Side-chain substitutions in a nanobody against RidA

The target is RidA from Pseudomonadota, a YjgF/YER057c/UK114 family deaminase that clears reactive enamine intermediates. Its site is a largely helical surface that mixes hydrophobic, polar and charged side chains.

Target sequence: MSEFMVNFIAFNESRDTCQMVLVEGPWDGDIEDHLRGLQDRMFGCLNAALDGQLAAQFPEAKGLNVLIRIDCYDVPRDEVEAFFGRFTDGIAAMSDYSAAGSPYVCQFLFEISFDTVADA

Starting binder, a 117-residue nanobody (VHH): QLQLVESGGGLVQAGGSLRLSCTASGSPFLMGWFRQGPGKEREFVAVIIVKTSGTYYVDSVKGRFTISRDNAKNTLYLQMNSLKSEDTAVYYCAALPDDEDDPTLYWGKGTRVTVSS

Backbone model:
């Protein structure tokens, strides 16, 4: 399902947060097309968490915090970071993606990183 | 800072269509529509991201409503087709400025839509 296309799911050590990890890059060509793709992936993650698709695949995620984490490699950092900040500001302001009243999500968290190798 | 002026609300029969407009002053990063029905909380309807032209809709309006934008006029539209009584609400235009120092979501005054059975 293209709306729920994450690279992997991980849980933190305290098991109160389910991480939906998206890997982006390398990007070449039209940056606006790539930003639209990232936007669509993030909306897909939000919807899958809120409508119960995430909990259906990973029952242990039900009721946890959901962290949407973007790991970027070889992308235009300044433009991607600015877009991510404005987009997440918009989500916070548009209470529809707050988890208020959801049986599936406690709250949403957002992180982005650039050119960092993930540690185990 | 953004100023938002909505128009296009009215009374319409179920199954009918209506088009809402919202003109913005300034440079938005995103624009969208929200609505508040009688006795309900304000809810998201649709959003467009200006830079990408990407759109997103709440499931209950998908396929019936279309959000669009005329960039030259800085005007947002919501084409509402196949209207149902449950679509009765005050519809608000909202926008986030394209200014990282201003995290405020700005709102219009709202335009009333009443769908009669």
């Amino acid at each position: 399902m293209s709306e729920f296309m994450v690279n992997f799911i991980a849980f933190n050590e305290s098991r109160d947060t389910c991480q939906m990890v998206l890997v982006e890059g390398p990007w070449d060509g039209d940056i606006e097309d790539h930003l639209r793709g990232l936007q669509d992936r993030m909306f897909g993650c939000l919807n899958a968490a809120l409508d119960g698709q995430l909990a259906a695949q990973f029952p242990e995620a039900k009721g946890l915090n959901v962290l949407i984490r973007i790991d970027c490699y070889d992308v235009p950092r300044d433009e991607v970071e600015a877009f991510f900040g404005r987009f997440t500001d918009g989500i916070a302001a548009m209470s529809d993606y707050s988890a208020a009243g959801s049986p599936y999500v406690c709250q949403f968290l957002f992180e982005i990183s650039f050119d960092t190798v993930a540690d185990a | 800072q953004l100023q938002l002026v909505e128009s296009g609300g009215g009374l319409v029969q179920a199954g009918g269509s209506l088009r809402l407009s919202c003109t913005a002053s300034g440079s938005p990063f995103l624009m969208g529509w929200f609505r508040q029905g009688p006795g309900k909380e304000r809810e998201f309807v649709a959003v467009i991201i200006v830079k990408t032209s990407g759109t997103y809709y709440v499931d209950s309006v998908k396929g019936r409503f279309t959000i669009s934008r005329d960039n030259a006029k800085n005007t947002l539209y919501l084409q509402m087709n196949s209207l149902k009584s449950e679509d009765t609400a005050v519809y608000y235009c909202a926008a986030l400025p394209d200014d990282e120092d201003d995290p405020t979501l700005y709102w219009g005054k709202g335009t009333r839509v009443t769908v009669s059975s």

The site draws mainly on two stretches of the target, Leu35 to Asp51 and Phe83 to Ser98. Numbering is sequential along each chain and follows no antibody scheme. Every structure and binding outcome here is a computed prediction, and none is measured. Each mutant is made from the running best, initially the starting binder, and compared with it.

Problem 1. Binder Val47 rests against target Met94. If we swap in the Val47 to Ile mutant, does the binder hold the target any differently?

Solution. Not really; predicted binding is about the same, and Val47 stays. Isoleucine keeps Met94 and also reaches target Phe43, so the extra carbon seems to fit without adding much.

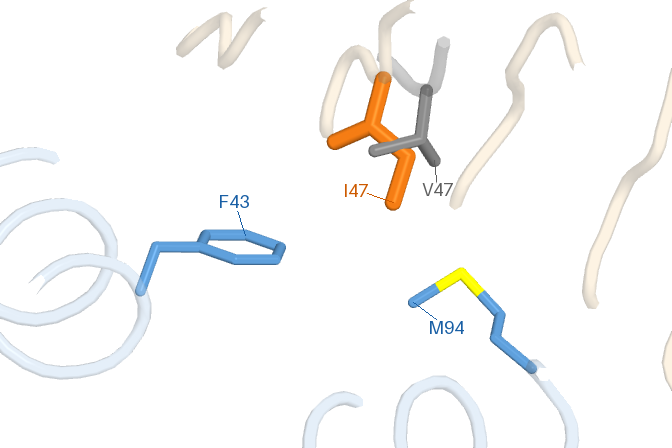
Val47 to Ile beside target Phe43 and Met94, with the old side chain gray, the new one orange and target residues blue. Dashes in these pictures mark polar contacts in a single prediction; some don't hold up in repeat predictions, and the text doesn't count them.

Problem 2. Binder Glu100 only grazes target Arg86. Does Glu100 to Pro do anything to binding at all?

Solution. Yes, it strengthens predicted binding, and the mutant becomes the running best. Proline still only grazes Arg86. Elsewhere, binder Phe34 and Arg42 gain contact with target Tyr97, while binder Asp59 nears the like-charged target Asp51. Proline restricts the backbone, so it may steady this loop in a useful shape.

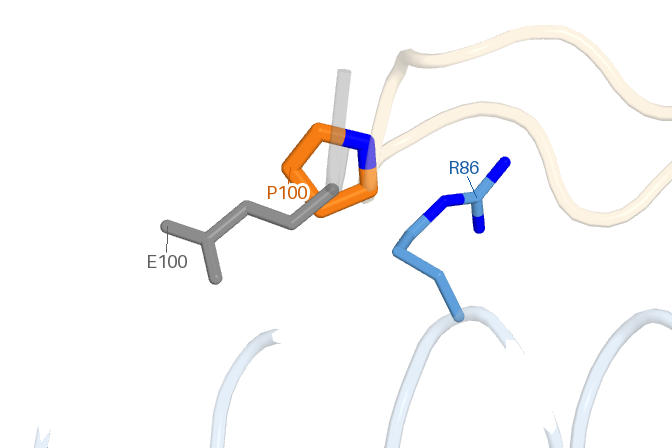
Glu100 to Pro beside target Arg86.

Problem 3. Binder Phe29 nestles against target Phe83, Arg86 and Phe87. What happens to binding if we go with Phe29 to Tyr?

Solution. Predicted binding gets far weaker, and no reliable pose emerges. Tyrosine adds only a hydroxyl, which suggests that this largely hydrophobic spot lacks either room or a partner for it.

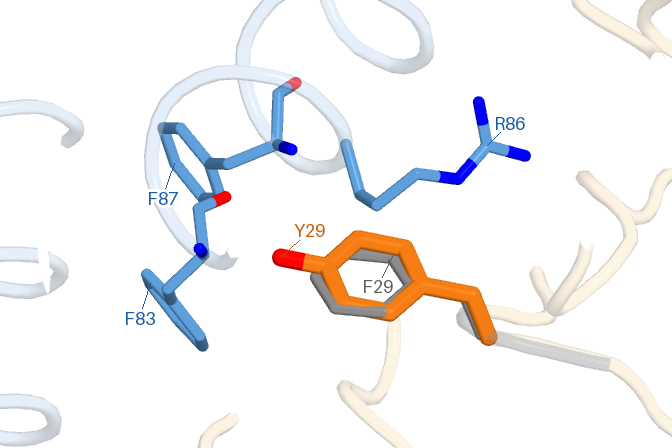
Phe29 to Tyr, laid onto the earlier pose, with target Phe83, Arg86 and Phe87.

Problem 4. Binder Phe29 retains its contacts with target Phe83, Arg86 and Phe87. Will the target be bound less tightly after Phe29 to Met?

Solution. Yes, far less tightly in the prediction, which cannot place the binder with confidence. Methionine is hydrophobic but flexible, so the flat ring probably matters as well as the nonpolar character.

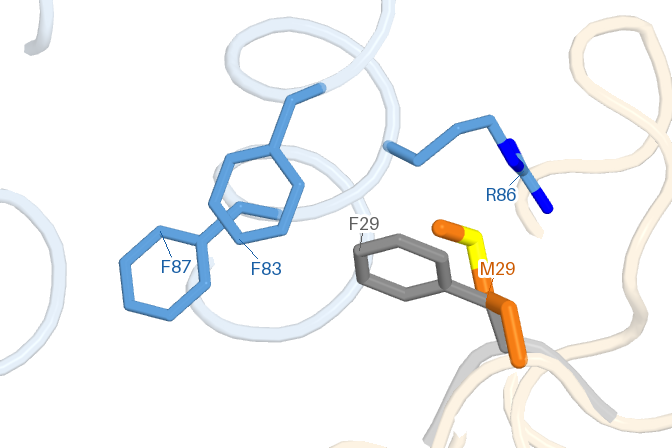
Phe29 to Met, laid onto the earlier pose, with target Phe83, Arg86 and Phe87.

Problem 5. Binder Leu105 lies against target Ala93. Is binding better after Leu105 to Phe, or not?

Solution. It is predicted to be far worse, with the binder's position uncertain. A rigid ring may be too bulky where the binder passes close to the helix.

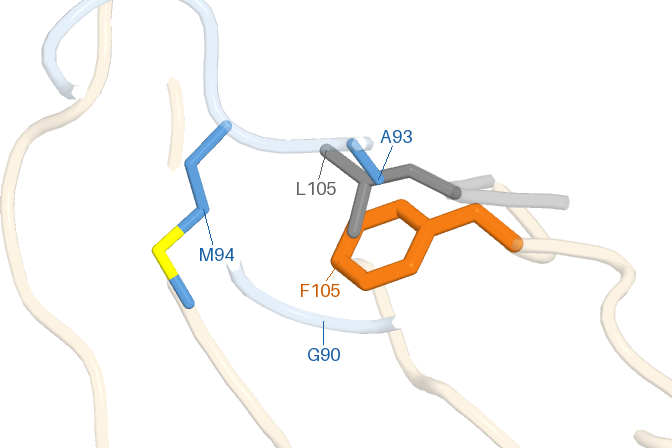
Leu105 to Phe with target Gly90, Ala93 and Met94.

Problem 6. Binder Asp102 shares a backbone hydrogen bond with target Arg86. Asp102 to Trp: keep or toss, as far as binding goes?

Solution. Toss; computed binding worsens greatly, leaving no dependable arrangement to inspect. Replacing a small acid with a large aromatic group may distort the loop facing Arg86.

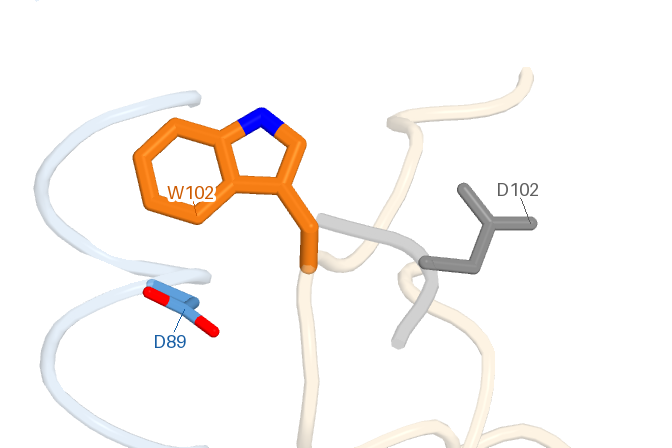
Asp102 to Trp, laid onto the earlier pose, with target Asp89.

Problem 7. Binder Asp102 still has its backbone hydrogen bond to target Arg86. If we swap in Asp102 to Asn, does the binder hold on any differently?

Solution. Yes, it is predicted to lose much of its hold, and its placement is unreliable. Asparagine nearly matches aspartate in size, so bulk cannot explain both substitutions here. Both remove the carboxylate, which may support the loop or favor the positive Arg86.

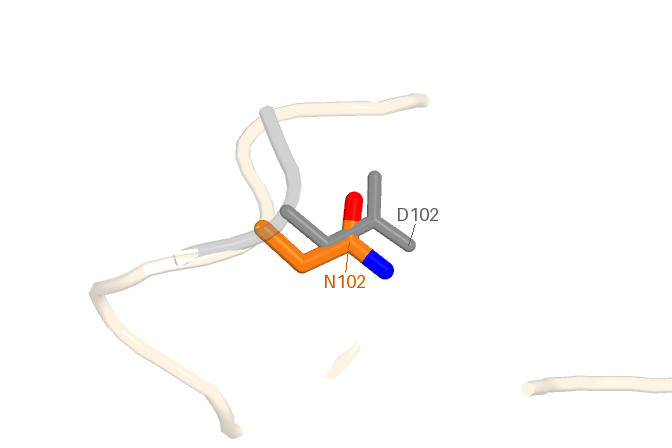
Asp102 to Asn, with no target residue near enough to draw.

Problem 8. In the running best, binder Lys51 touches target Glu32 and Phe83 and forms a salt bridge with Glu32. Does Lys51 to Leu do anything to binding?

Solution. Yes, it strengthens modelled binding, and this mutant becomes the running best. Leucine touches Glu32 without a salt bridge. Binder Phe44 gains packing and a backbone hydrogen bond with target Asp96, and binder Thr52 meets target Leu35. Meanwhile binder Leu30 leaves target Gly90, and binder Phe34 and Arg42 leave target Tyr97. These mixed changes give no single explanation, though an exposed salt bridge is often worth little and leucine may better suit the nonpolar groups nearby.

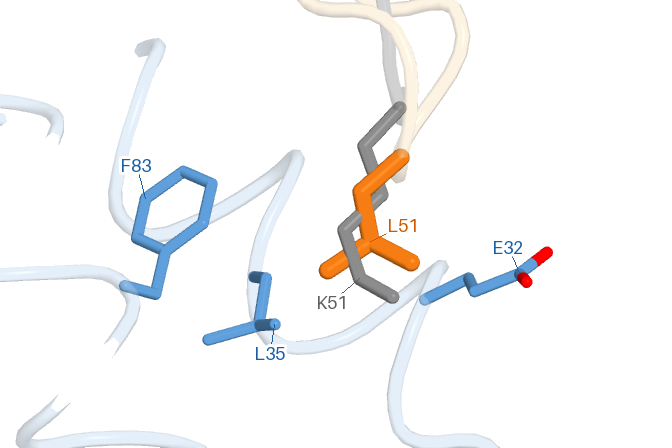
Lys51 to Leu with target Glu32, Leu35 and Phe83.

Problem 9. Binder Gly54 makes a backbone hydrogen bond to target Gln39. What happens to binding with Gly54 to Asn?

Solution. Predicted binding gets much weaker, and the complex has no trustworthy geometry. There may be no space for a side chain, or the loop may need backbone angles that glycine adopts most easily.

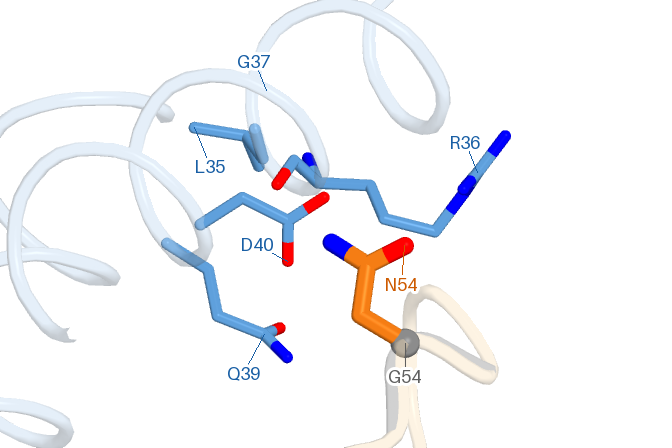
Gly54 to Asn, laid onto the earlier pose, with target Leu35, Arg36, Gly37, Gln39 and Asp40.

Problem 10. Binder Pro100 now lightly brushes target Arg86 and Asp89. Will the target be bound less tightly after Pro100 to Tyr?

Solution. Yes, it is expected to be bound far less tightly. Yet tyrosine lies against target Ala82 and Arg86, and binder Phe44 gains target Met94, so the contacts do not explain the loss. Proline outperforms both glutamate and tyrosine, which fits a role in shaping the loop.

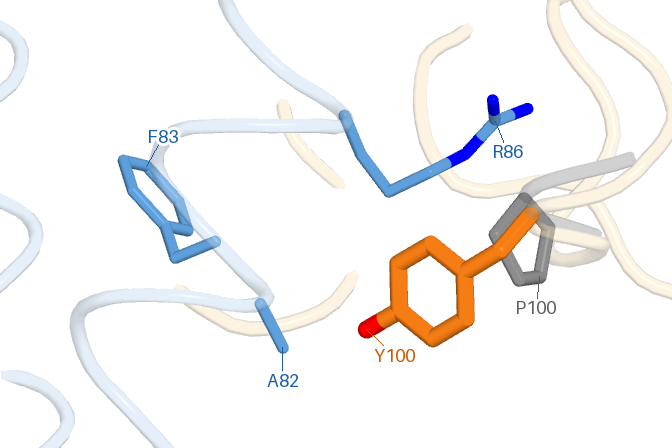
Pro100 to Tyr with target Ala82, Phe83 and Arg86.

Problem 11. Binder Tyr56 sits against target Phe43 and Asn47 and hydrogen-bonds to Asn47. Is binding better after Tyr56 to Met, or not?

Solution. Better, by the prediction, and the mutant becomes the running best. Methionine gives up the hydrogen bond, keeps both neighbors and adds target Leu46. Binder Leu30 regains target Gly90, binder Phe34 and Arg42 regain target Tyr97, and binder Phe44 loses its links to target Asp96. A flexible nonpolar chain probably fits the patch around Phe43 and Leu46 more closely.

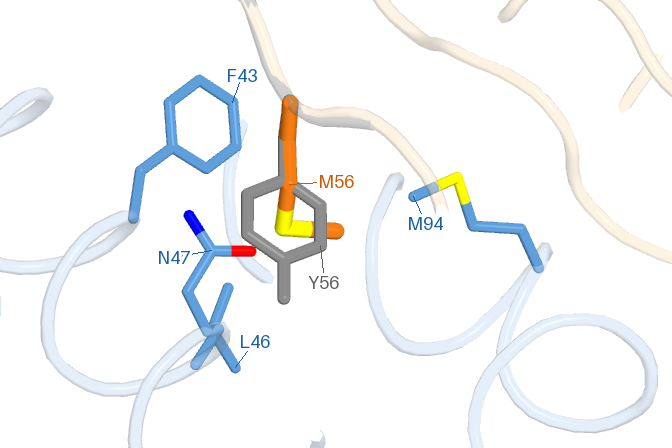
Tyr56 to Met, the old binder laid onto the new pose, with target Phe43, Leu46, Asn47 and Met94.

Problem 12. Binder Ile49 is tucked among target Gln39, Phe43, Phe83 and Phe87. Ile49 to Tyr: keep or toss?

Solution. Toss; predicted binding worsens sharply, and no convincing pose is found. Although the neighbors are mostly aromatic, tyrosine is probably too long, or too polar at its tip, for the space between them.

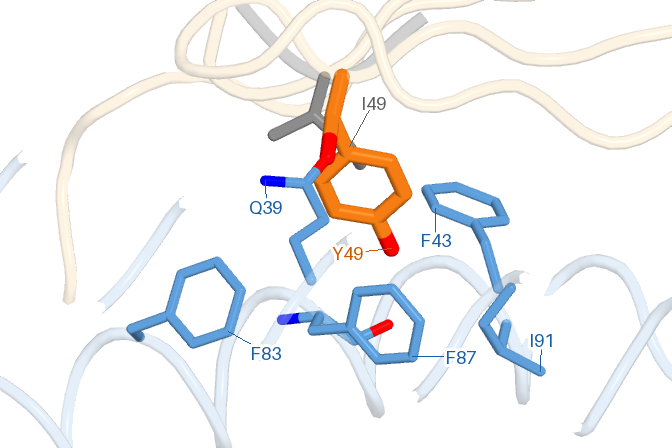
Ile49 to Tyr with target Gln39, Phe43, Phe83, Phe87 and Ile91.

Problem 13. The backbone of binder Gly54 still bonds to target Gln39. If we swap in Gly54 to Ser, does the binder hold on any differently?

Solution. Yes, its computed hold is far weaker, and where it sits is unclear. Serine is small yet fares as asparagine does, which supports a need for glycine itself.

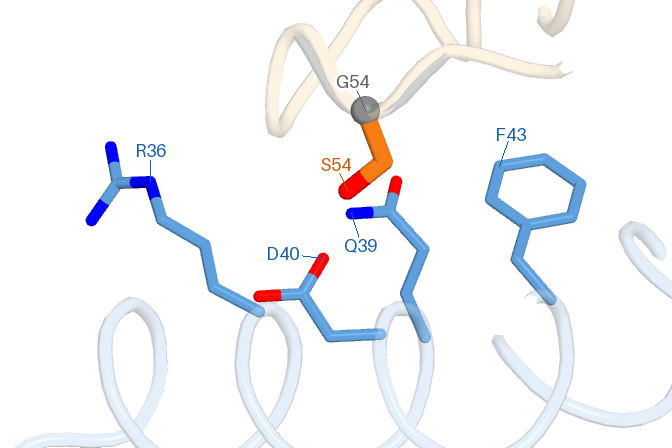
Gly54 to Ser, laid onto the earlier pose, with target Arg36, Gln39, Asp40 and Phe43.

Problem 14. Binder Pro103 has only glancing contact with target Ala93. Does Pro103 to Lys do anything to binding at all?

Solution. Not really; it is predicted to be roughly neutral, so Pro103 stays. Lysine reaches target Asp89 and forms a salt bridge, but the cost of shedding water and ordering a long side chain may cancel the benefit.

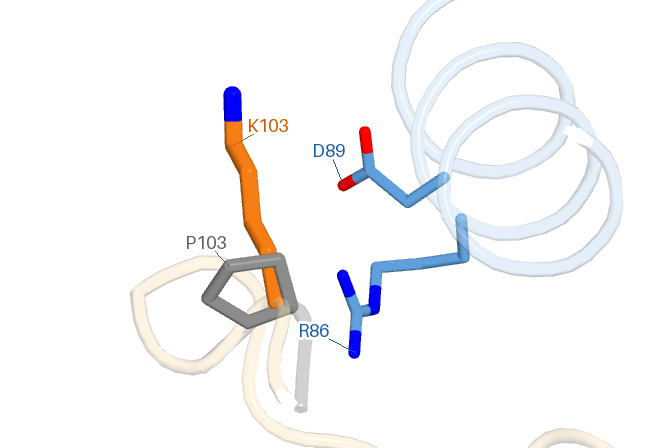
Pro103 to Lys with target Arg86 and Asp89.

Problem 15. Binder Phe29 remains against target Phe83, Arg86 and Phe87. What happens to binding if we go with Phe29 to Asp?

Solution. Modelled binding gets far weaker, with no settled position for the binder. Aspartate could in principle pair with Arg86, but it removes the ring and would put a charge beside two phenylalanines. All three substitutions here suggest a need for a plain aromatic ring.

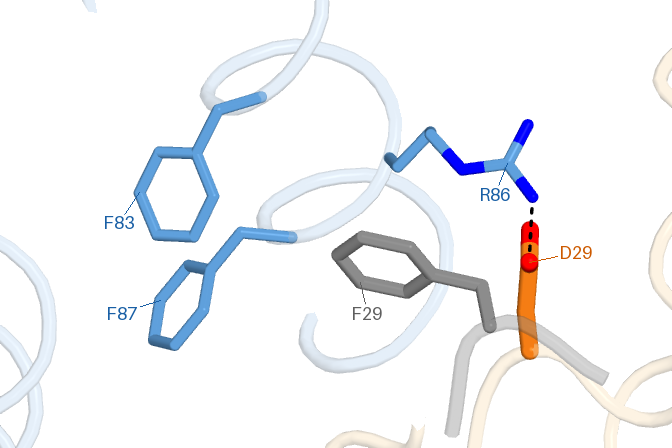
Phe29 to Asp with target Phe83, Arg86 and Phe87.

Problem 16. Binder Ile49 still contacts target Gln39, Phe43, Phe83 and Phe87. Will the target be bound less tightly after Ile49 to Lys?

Solution. Yes, far less tightly according to the prediction, and the pose is in doubt. Burying a charge among aromatic rings is likely costly. Like tyrosine, lysine is longer and more polar than this pocket appears to accept.

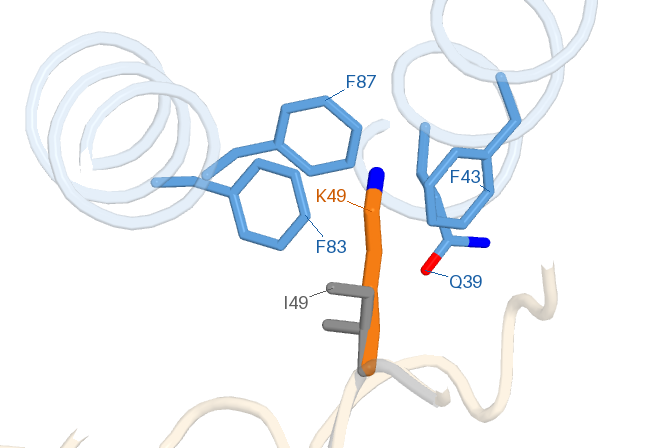
Ile49 to Lys, laid onto the earlier pose, with target Gln39, Phe43, Phe83 and Phe87.

The best design overall is mutant 11, which carries Glu100 to Pro, Lys51 to Leu and Tyr56 to Met. It is predicted to bind far better than the starting binder, with moderate confidence in its interface.

Final sequence: QLQLVESGGGLVQAGGSLRLSCTASGSPFLMGWFRQGPGKEREFVAVIIVLTSGTMYVDSVKGRFTISRDNAKNTLYLQMNSLKSEDTAVYYCAALPDDPDDPTLYWGKGTRVTVSS

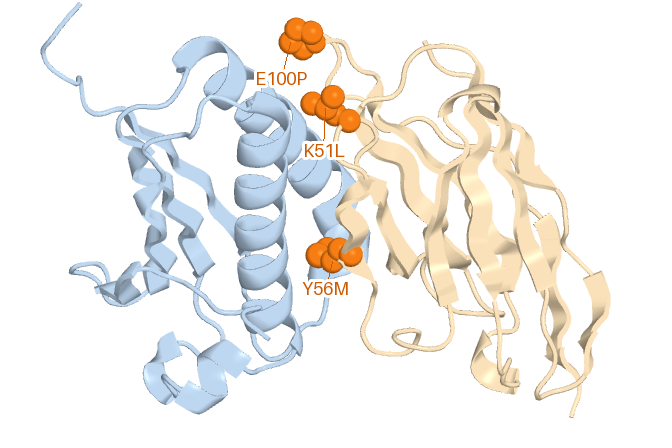
The whole final complex, with the target pale blue, the binder pale orange and side chains that differ from the start as orange spheres.

Against this target, the predictions favor closely fitted hydrophobic side chains over target Phe43, Phe83 and Phe87. On the binder, that means a plain aromatic ring at 29, a compact branched chain at 49, leucine at 51 and flexible methionine at 56. Either valine or isoleucine serves at 47. Binder Phe34 and Phe44 extend the packing to target Met94 and Tyr97, though no mutant tests them.

The favored polar contacts are mostly backbone hydrogen bonds, from binder Gly54 to target Gln39 and from binder Pro97, Asp99 and Asp102 to target Arg86. These loops fare best with glycine at 54, proline at 100 and aspartate at 102. The predictions disfavor polar or charged groups at binder positions 29 and 49, a side chain at 54, and large rings at 100, 102 or 105. They also suggest that fit and loop shape count for more here than an added contact or salt bridge.